# Mutating a nanobody against glycine cleavage system H protein

The starting design is a 112-residue nanobody that sits against two stretches of a bacterial glycine cleavage system H protein, touching it with all three CDR loops and part of the framework.

Target sequence: MTNKVIKNLYYTKSDEWLKVEDDMGTVGITDYAQDQLGDIVYLEKIKKGKKLKQGEALTTIESVKAVSDVNTPVSGEVIEVNEKVMEDTSIINKEPYGEGWIAKINIDNKDELKKLMNNQEYSEYRKE

Starting nanobody: EVQLVESGGGLVQAGGSLRLSCVASGINSGLPFAAWYRQPPGNERDWVATIYRTRTYYADSVKGRFTVSRDNAKNTLYLQMNSLEPEDTATYYCWDLSRKIWGQGTLVTVSS

Predicted complex (target, then binder):
Amino acid sequence: MTNKVIKNLYYTKSDEWLKVEDDMGTVGITDYAQDQLGDIVYLEKIKKGKKLKQGEALTTIESVKAVSDVNTPVSGEVIEVNEKVMEDTSIINKEPYGEGWIAKINIDNKDELKKLMNNQEYSEYRKE
Amino acid sequence: EVQLVESGGGLVQAGGSLRLSCVASGINSGLPFAAWYRQPPGNERDWVATIYRTRTYYADSVKGRFTVSRDNAKNTLYLQMNSLEPEDTATYYCWDLSRKIWGQGTLVTVSS
């Protein structure tokens, strides 16, 4: 059985999702990613105002199984960090597409969305 | 250079117990984020247990039977394995998640 993949999101090959609302992008990790990582125990602190280029590490997730980077799907500036997730990282495991979002980014360049996958492309990419 | 060396493996009857040790050399900070993995013969390496600071986590297959612990003064990670079953037969590896360093492994064989 394949992990859940949500319509109307953009996806990266490193298993991040992006929800775009005007010039704001909400970033999290996919259901596949949280399933592979197992219980998440730590998320590196993210500074509001941090500026990132597409593909650059937004933060680092530590789980019972692995330490992995969370890469930004788009270039932009961090305008919001999910403080609930910082206090209780298990929310990412429980609701990776919902309350488990990690950061919101003010998107610099929407042309970069062309490099990302839609839900169908991501589902095909992650077929085992 | 940090090195991890496992010991305590051997042959044990089903229902028996073993205590594995993983000694870290080349560090003074202990193993605050470390895990045990095991590789059954002919299979891939499977996660067993993790210690993160003061919290412990276990795979469902070992919960209630295995206990991970740490002695920072000795830079040693332990795995207490009770009520062993033949399916626990594997090479057991220590894994430092922070430094991404594996130990060399210690073989545990559980006979019926």

Numbering runs sequentially along each chain, not by an antibody scheme. Every structure and outcome here is a computational prediction, not a laboratory measurement.

The binder gathers around the target's Val64–Lys65 loop. Framework Trp47 lies against both residues, and Tyr37 hydrogen-bonds to the backbone of target Lys65. In CDR2, Thr50 touches target Val64 and bonds to its backbone, while Tyr52 and Tyr57 cover target Val41. Phe33 of CDR1 spans target Val41, Glu62 and Val67, and Leu97 of CDR3 meets target Lys65 and Ala66.

All mutations are in the binder. Each candidate is built from and compared with the baseline, the best design so far.

## Candidate 1: Tyr57→Asn + Leu97→Ile

Tyr57 rests on target Val41 and Val64, and Leu97 on target Lys65 and Ala66. The binder is altered by Tyr57→Asn + Leu97→Ile, and its predicted grip is thereby greatly loosened. No reliable pose emerges. Losing the ring over the valines may be costly, but the two mutations cannot be separated.

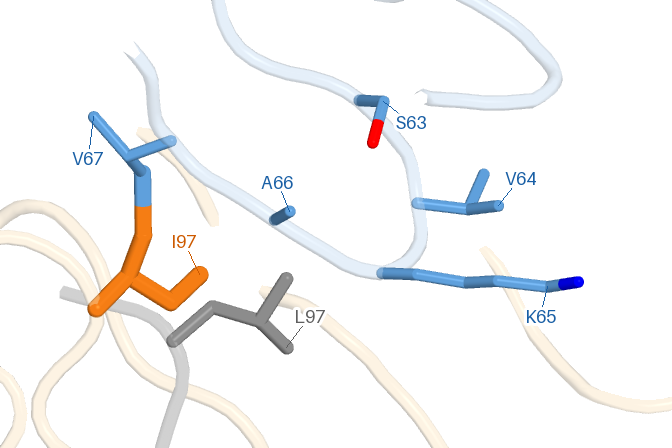
Leu97→Ile beside target Lys65 and Ala66, with the old side chain gray, the new one orange and target residues blue. In every panel, a dashed line is a polar contact in that particular model; the text counts only contacts that most of the models share.

## Candidate 2: Ala35→Arg + Tyr52→Gln + Leu97→Phe

Ala35 in CDR1 grazes target Val64, Tyr52 touches target Val41, and Leu97 meets target Lys65 and Ala66. Should these three mutations be made, recognition is predicted to deteriorate. The binder's placement becomes uncertain, possibly because two enlarged side chains crowd the target loop.

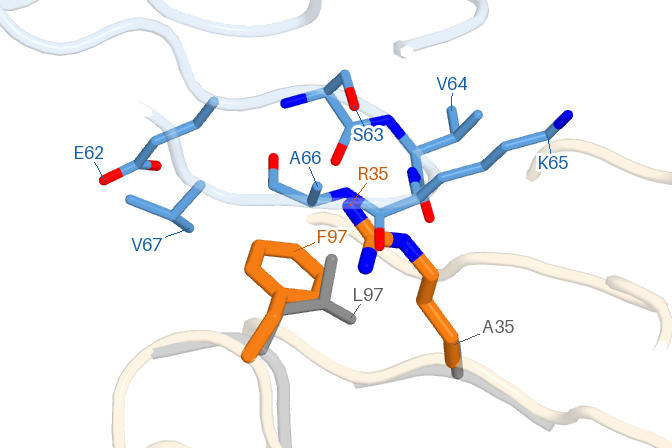
Leu97→Phe and Ala35→Arg, overlaid on the earlier pose, along target Glu62 to Val67.

## Candidate 3: Thr50→Arg + Tyr57→Leu

Thr50 bonds to the backbone of target Val64, and Tyr57 covers target Val41 and Val64. If both are replaced, binding is predicted to be much poorer. The complex has no dependable arrangement. A long arginine probably cannot reproduce threonine's close-range bond, though the lost ring may also matter.

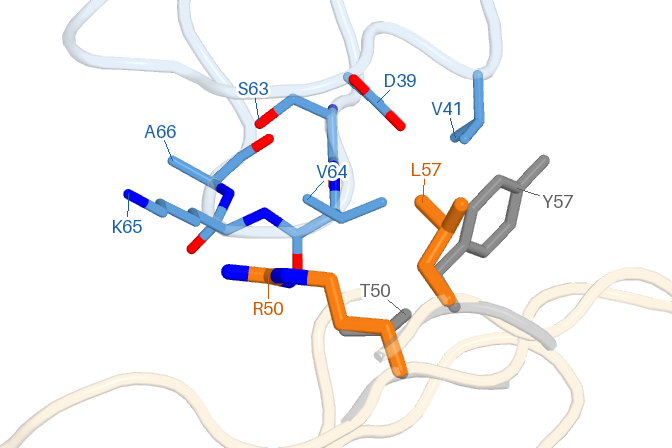
Thr50→Arg + Tyr57→Leu, overlaid on the earlier pose, near target Val41 and Val64.

## Candidate 4: Phe33→Asn

Phe33 lies across target Val41, Glu62 and Val67. Following Phe33→Asn, the modelled complex is less stable. Its geometry is too uncertain to assign new contacts, but in this background a small amide apparently fails to replace the ring's packing.

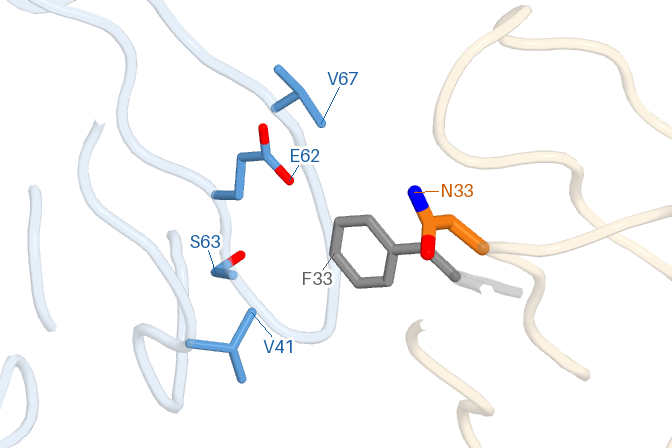
Phe33→Asn among target Val41, Glu62, Ser63 and Val67.

## Candidate 5: Thr54→Asp + Tyr57→Phe

Thr54 in CDR2 has no lasting contact with the target, whereas Tyr57 covers target Val41 and Val64. The binder takes Thr54→Asp + Tyr57→Phe, and its predicted grip tightens. Phe57 keeps both valine contacts, and Asp54 finds no steady partner. A ring without a hydroxyl may suit this nonpolar patch, although the added charge could contribute indirectly. Both mutations enter the baseline.

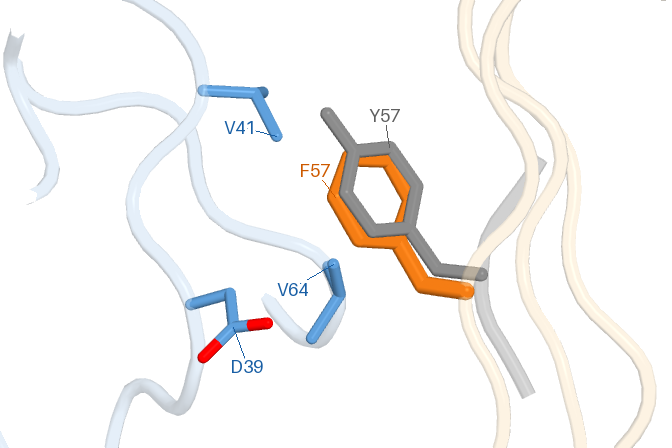
Tyr57→Phe beside target Asp39, Val41 and Val64.

## Candidate 6: Tyr52→Thr + Arg55→Ile + Phe57→Leu

All three CDR2 residues meet target Val41, Arg55 only faintly, and Phe57 also reaches target Val64. Should they be mutated together, recognition is expected to deteriorate.

Thr52 now hydrogen-bonds to target Glu62, and Ile55 touches target Val41 and Tyr42. However, Leu57 and Thr50 lose their packing against target Val64, and Tyr37 and Trp47 let go of target Lys65. Asp54 comes against target Tyr42 and the like-charged Glu62. The new contacts seem not to repay that repulsion and the weaker hold on the loop.

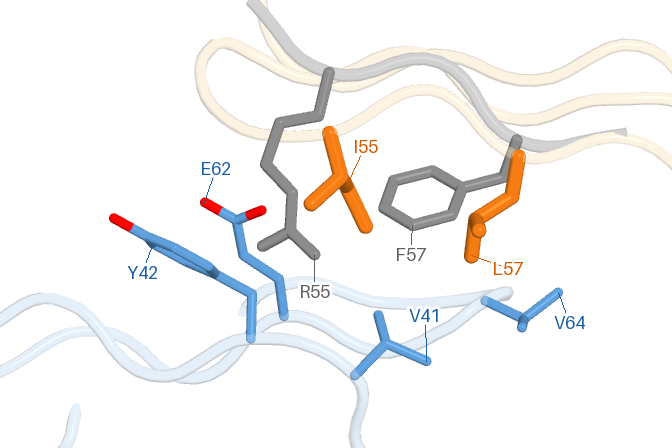
Phe57→Leu and Arg55→Ile near target Val41, Tyr42 and Val64, with the old binder overlaid on the new pose.

## Candidate 7: Phe33→Glu + Tyr52→Val + Phe57→Lys

In this baseline Phe33 touches target Glu62, Tyr52 target Val41, and Phe57 target Val41 and Val64. If these mutations are made, computed binding is far poorer. No convincing pose remains. Plausibly, one acid repels another while lysine brings charge onto a nonpolar patch.

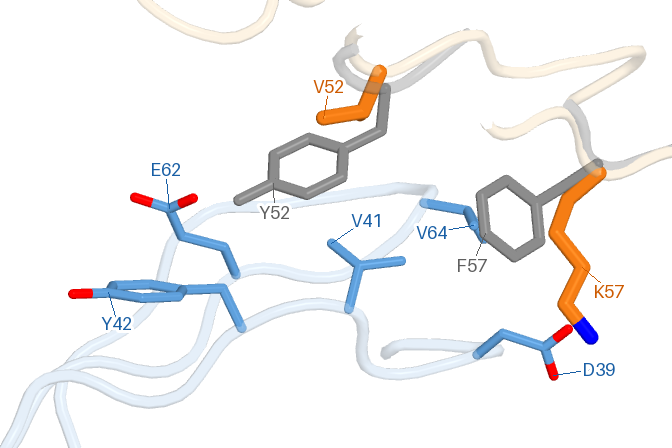
Phe57→Lys and Tyr52→Val, overlaid on the earlier pose, near target Val41 and Val64.

## Candidate 8: Leu97→Arg

Leu97 nestles against target Lys65 and Ala66. Following Leu97→Arg, the predicted complex is much less stable. The binder cannot be placed reliably. Arginine may be too long here, and it would put positive charge beside a lysine.

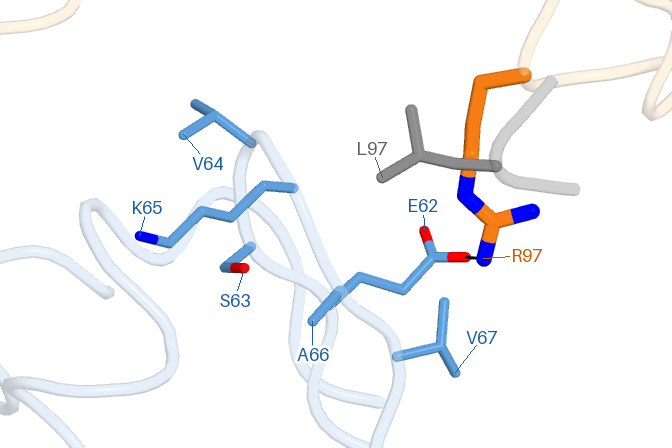
Leu97→Arg beside target Lys65 and Ala66.

## Candidate 9: Thr50→Asp + Tyr52→Phe

Thr50 bonds to and touches target Val64, while Tyr52 leans on target Val41. The binder is altered by Thr50→Asp + Tyr52→Phe, and its modelled grip loosens sharply. New contacts cannot be read. Aspartate lacks threonine's hydroxyl and methyl groups, a likely cost, though tyrosine's hydroxyl may count too.

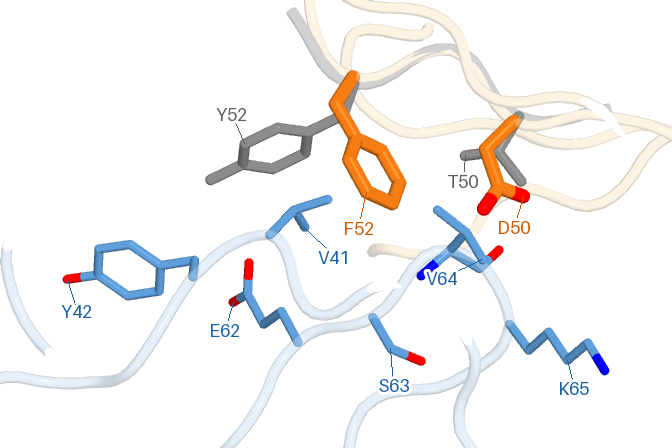
Thr50→Asp + Tyr52→Phe, overlaid on the earlier pose, near target Val41 and Val64.

## Candidate 10: Leu97→Phe

Leu97 offers target Lys65 and Ala66 an aliphatic surface. Should it become phenylalanine, recognition is predicted to deteriorate severely. No trustworthy pose is found. Phenylalanine is also nonpolar, so size or shape is the likely problem.

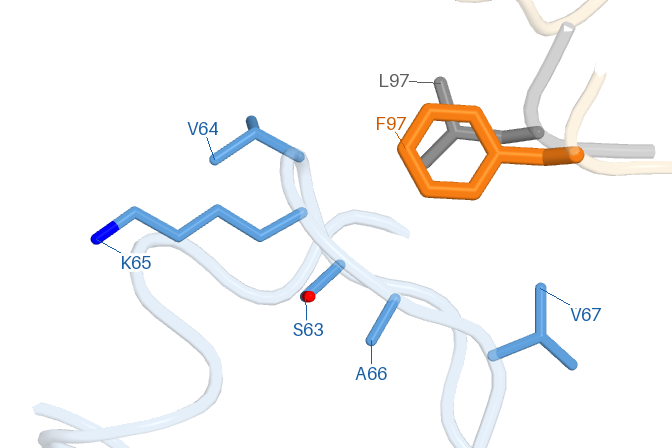
Leu97→Phe along target Ser63 to Val67.

## Candidate 11: Tyr52→Phe + Leu97→Tyr

Tyr52 contacts target Val41, and Leu97 target Lys65 and Ala66. If both mutations are made, binding is expected to be much poorer. The placement is unresolved. Together with candidate 10, this suggests that a ring fits badly at binder position 97.

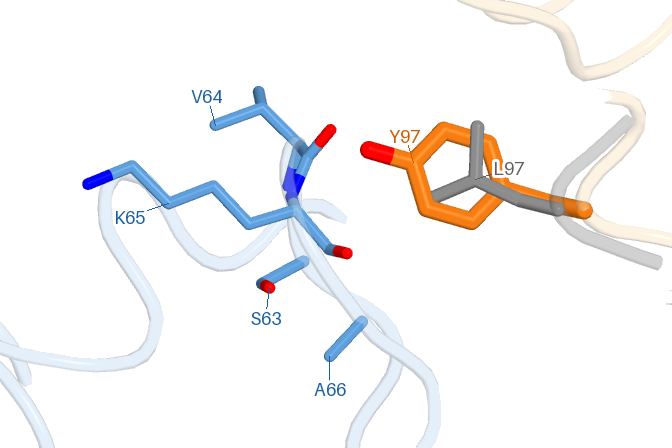
Leu97→Tyr, overlaid on the earlier pose, beside target Lys65 and Ala66.

## Candidate 12: Phe33→Glu + Thr50→Trp + Lys100→Leu

Phe33 touches target Glu62, Thr50 bonds to target Val64, and Lys100 in CDR3 brushes target Val67. Following these mutations, the computed complex is far less stable. It has no clear geometry. Charge repulsion at binder position 33 and bulk at 50 are both plausible causes.

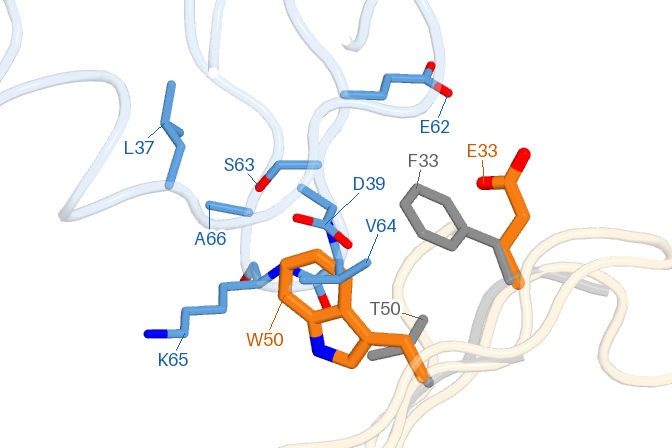
Thr50→Trp and Phe33→Glu, overlaid on the earlier pose, near target Glu62 and Val64.

## Candidate 13: Tyr52→Asn + Arg55→Asn

Tyr52 rests on target Val41, which Arg55 only skims. The binder receives asparagine at both positions, and its predicted grip loosens. Asn52 keeps target Val41 and hydrogen-bonds to target Glu62, while Asn55 has no steady contact. Binder Arg53 gains packing against target Tyr42 and a salt bridge to Glu62, but binder Tyr37 loses its bond to target Lys65. As in candidate 6, gains along the strands may come at the loop's expense.

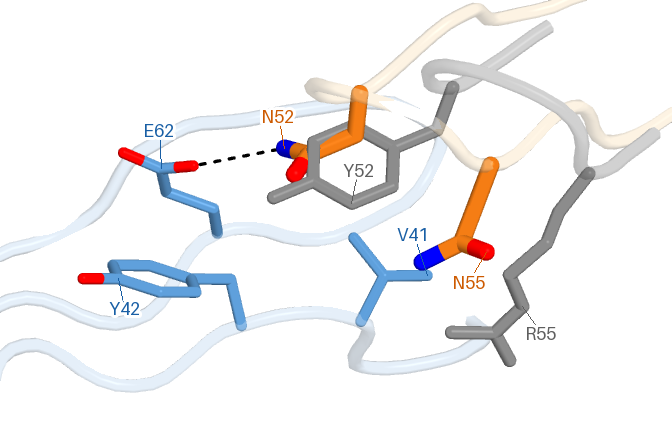
Tyr52→Asn + Arg55→Asn near target Val41, Tyr42 and Glu62.

## Candidate 14: Arg55→Leu + Lys100→Leu

Arg55 and Lys100 only graze target Val41 and Val67, respectively. Should both become leucine, recognition is predicted to deteriorate. The pose becomes doubtful, and such faint contacts do not explain why.

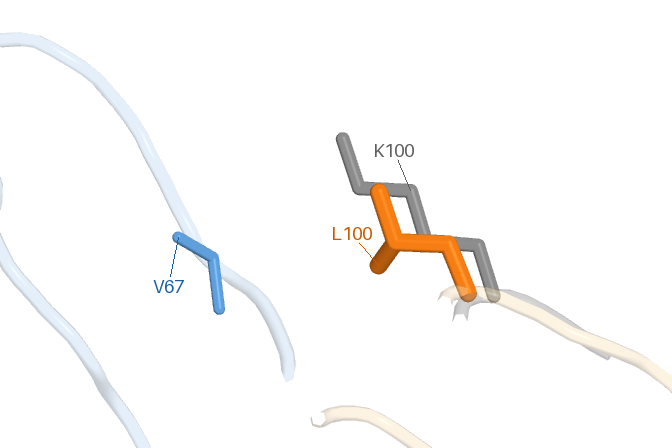
Lys100→Leu beside target Val67.

## Candidate 15: Thr50→Ile + Tyr52→Arg + Leu97→Arg

Thr50 holds target Val64, Tyr52 target Val41, and Leu97 target Lys65 and Ala66. If all three are mutated, predicted binding is far poorer. No settled pose results. Leu97→Arg is already damaging alone, and isoleucine has no side-chain hydroxyl for hydrogen bonding.

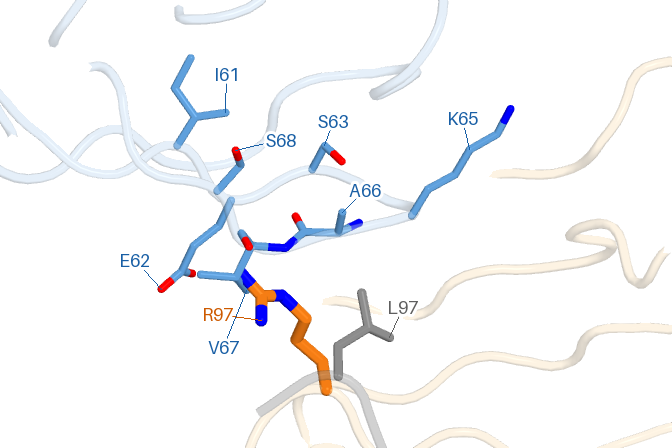
Leu97→Arg, overlaid on the earlier pose, near target Lys65, Ala66 and Val67.

## Candidate 16: Ser98→Arg

Ser98 in CDR3 makes no persistent contact with the target. Following Ser98→Arg, the modelled complex is more stable. Arg98 forms a salt bridge with target Glu62, and binder Phe33 regains target Val41. The long, positive side chain seems to reach the acid without sacrificing an existing contact. This mutation joins the baseline.

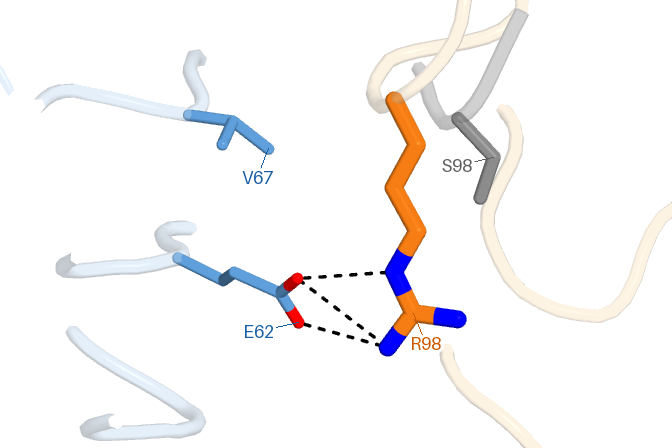
Ser98→Arg with target Glu62 and Val67.

## Candidate 17: Leu97→Val

Leu97 still lies against target Lys65 and Ala66. The binder is altered by Leu97→Val, and its predicted grip is thereby loosened. Val97 reaches only target Ala66, and binder Phe33 loses target Val41. In this setting, valine appears too short.

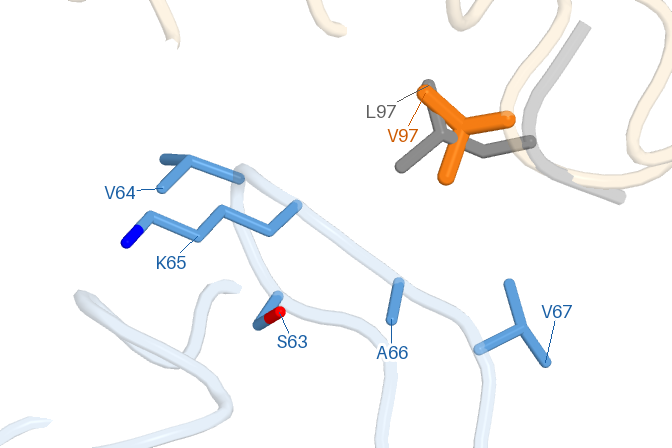
Leu97→Val beside target Lys65 and Ala66.

## Candidate 18: Phe33→Asn + Ala34→Met + Leu97→Val

Phe33 now covers target Val41, Glu62, Ser63 and Val67, its neighbour Ala34 has no steady contact, and Leu97 meets target Lys65 and Ala66. Should these mutations be made together, recognition is predicted to improve.

Asn33 hydrogen-bonds to target Glu62 and the backbone of target Ser63. Val97 touches both target Lys65 and Ala66, although binder Tyr37 loses its backbone bond. Phe33→Asn and Leu97→Val each fare worse alone, the former on an earlier baseline. Perhaps two smaller side chains let the target loop settle closer, or Met34 or Arg98 helps position them; no single mutation can take the credit. All three are kept.

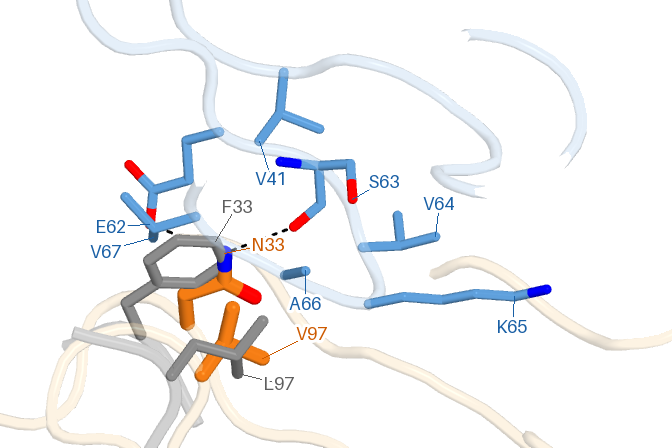
Leu97→Val and Phe33→Asn near target Glu62, Ser63, Lys65 and Ala66.

## The resulting design

Candidate 18 is the best design, with a confidently modelled interface and predicted binding far better than the starting design's. It carries Phe33→Asn + Ala34→Met + Thr54→Asp + Tyr57→Phe + Leu97→Val + Ser98→Arg.

Final nanobody: EVQLVESGGGLVQAGGSLRLSCVASGINSGLPNMAWYRQPPGNERDWVATIYRDRTFYADSVKGRFTVSRDNAKNTLYLQMNSLEPEDTATYYCWDVRRKIWGQGTLVTVSS

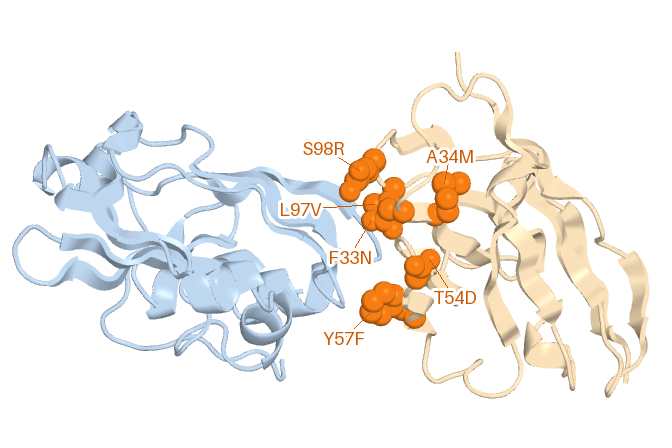
The final complex, with the target pale blue, the binder pale orange and side chains that differ from the start as orange spheres.

## What this target wants from a binder

The predictions favor aromatic cover over target Val41 and Val64, supplied by binder Trp47, Tyr52 and Phe57. They also favor hydrogen bonds to the target's backbone: in the final design, binder Asn33, Thr50 and Trp95 engage target Ser63, Val64 and Lys65, respectively. Target Glu62 suits a positive partner at binder position 98. Binder position 97 calls for a modest aliphatic side chain, either leucine or, alongside Asn33 and Met34, valine.

The predictions disfavor a ring or arginine at binder position 97. Candidates that replace Thr50 or Tyr52, remove the ring at 57 or put an acid at 33 also fare poorly, though always in combination with other mutations. New contacts elsewhere seem a poor trade for the packing around the target loop.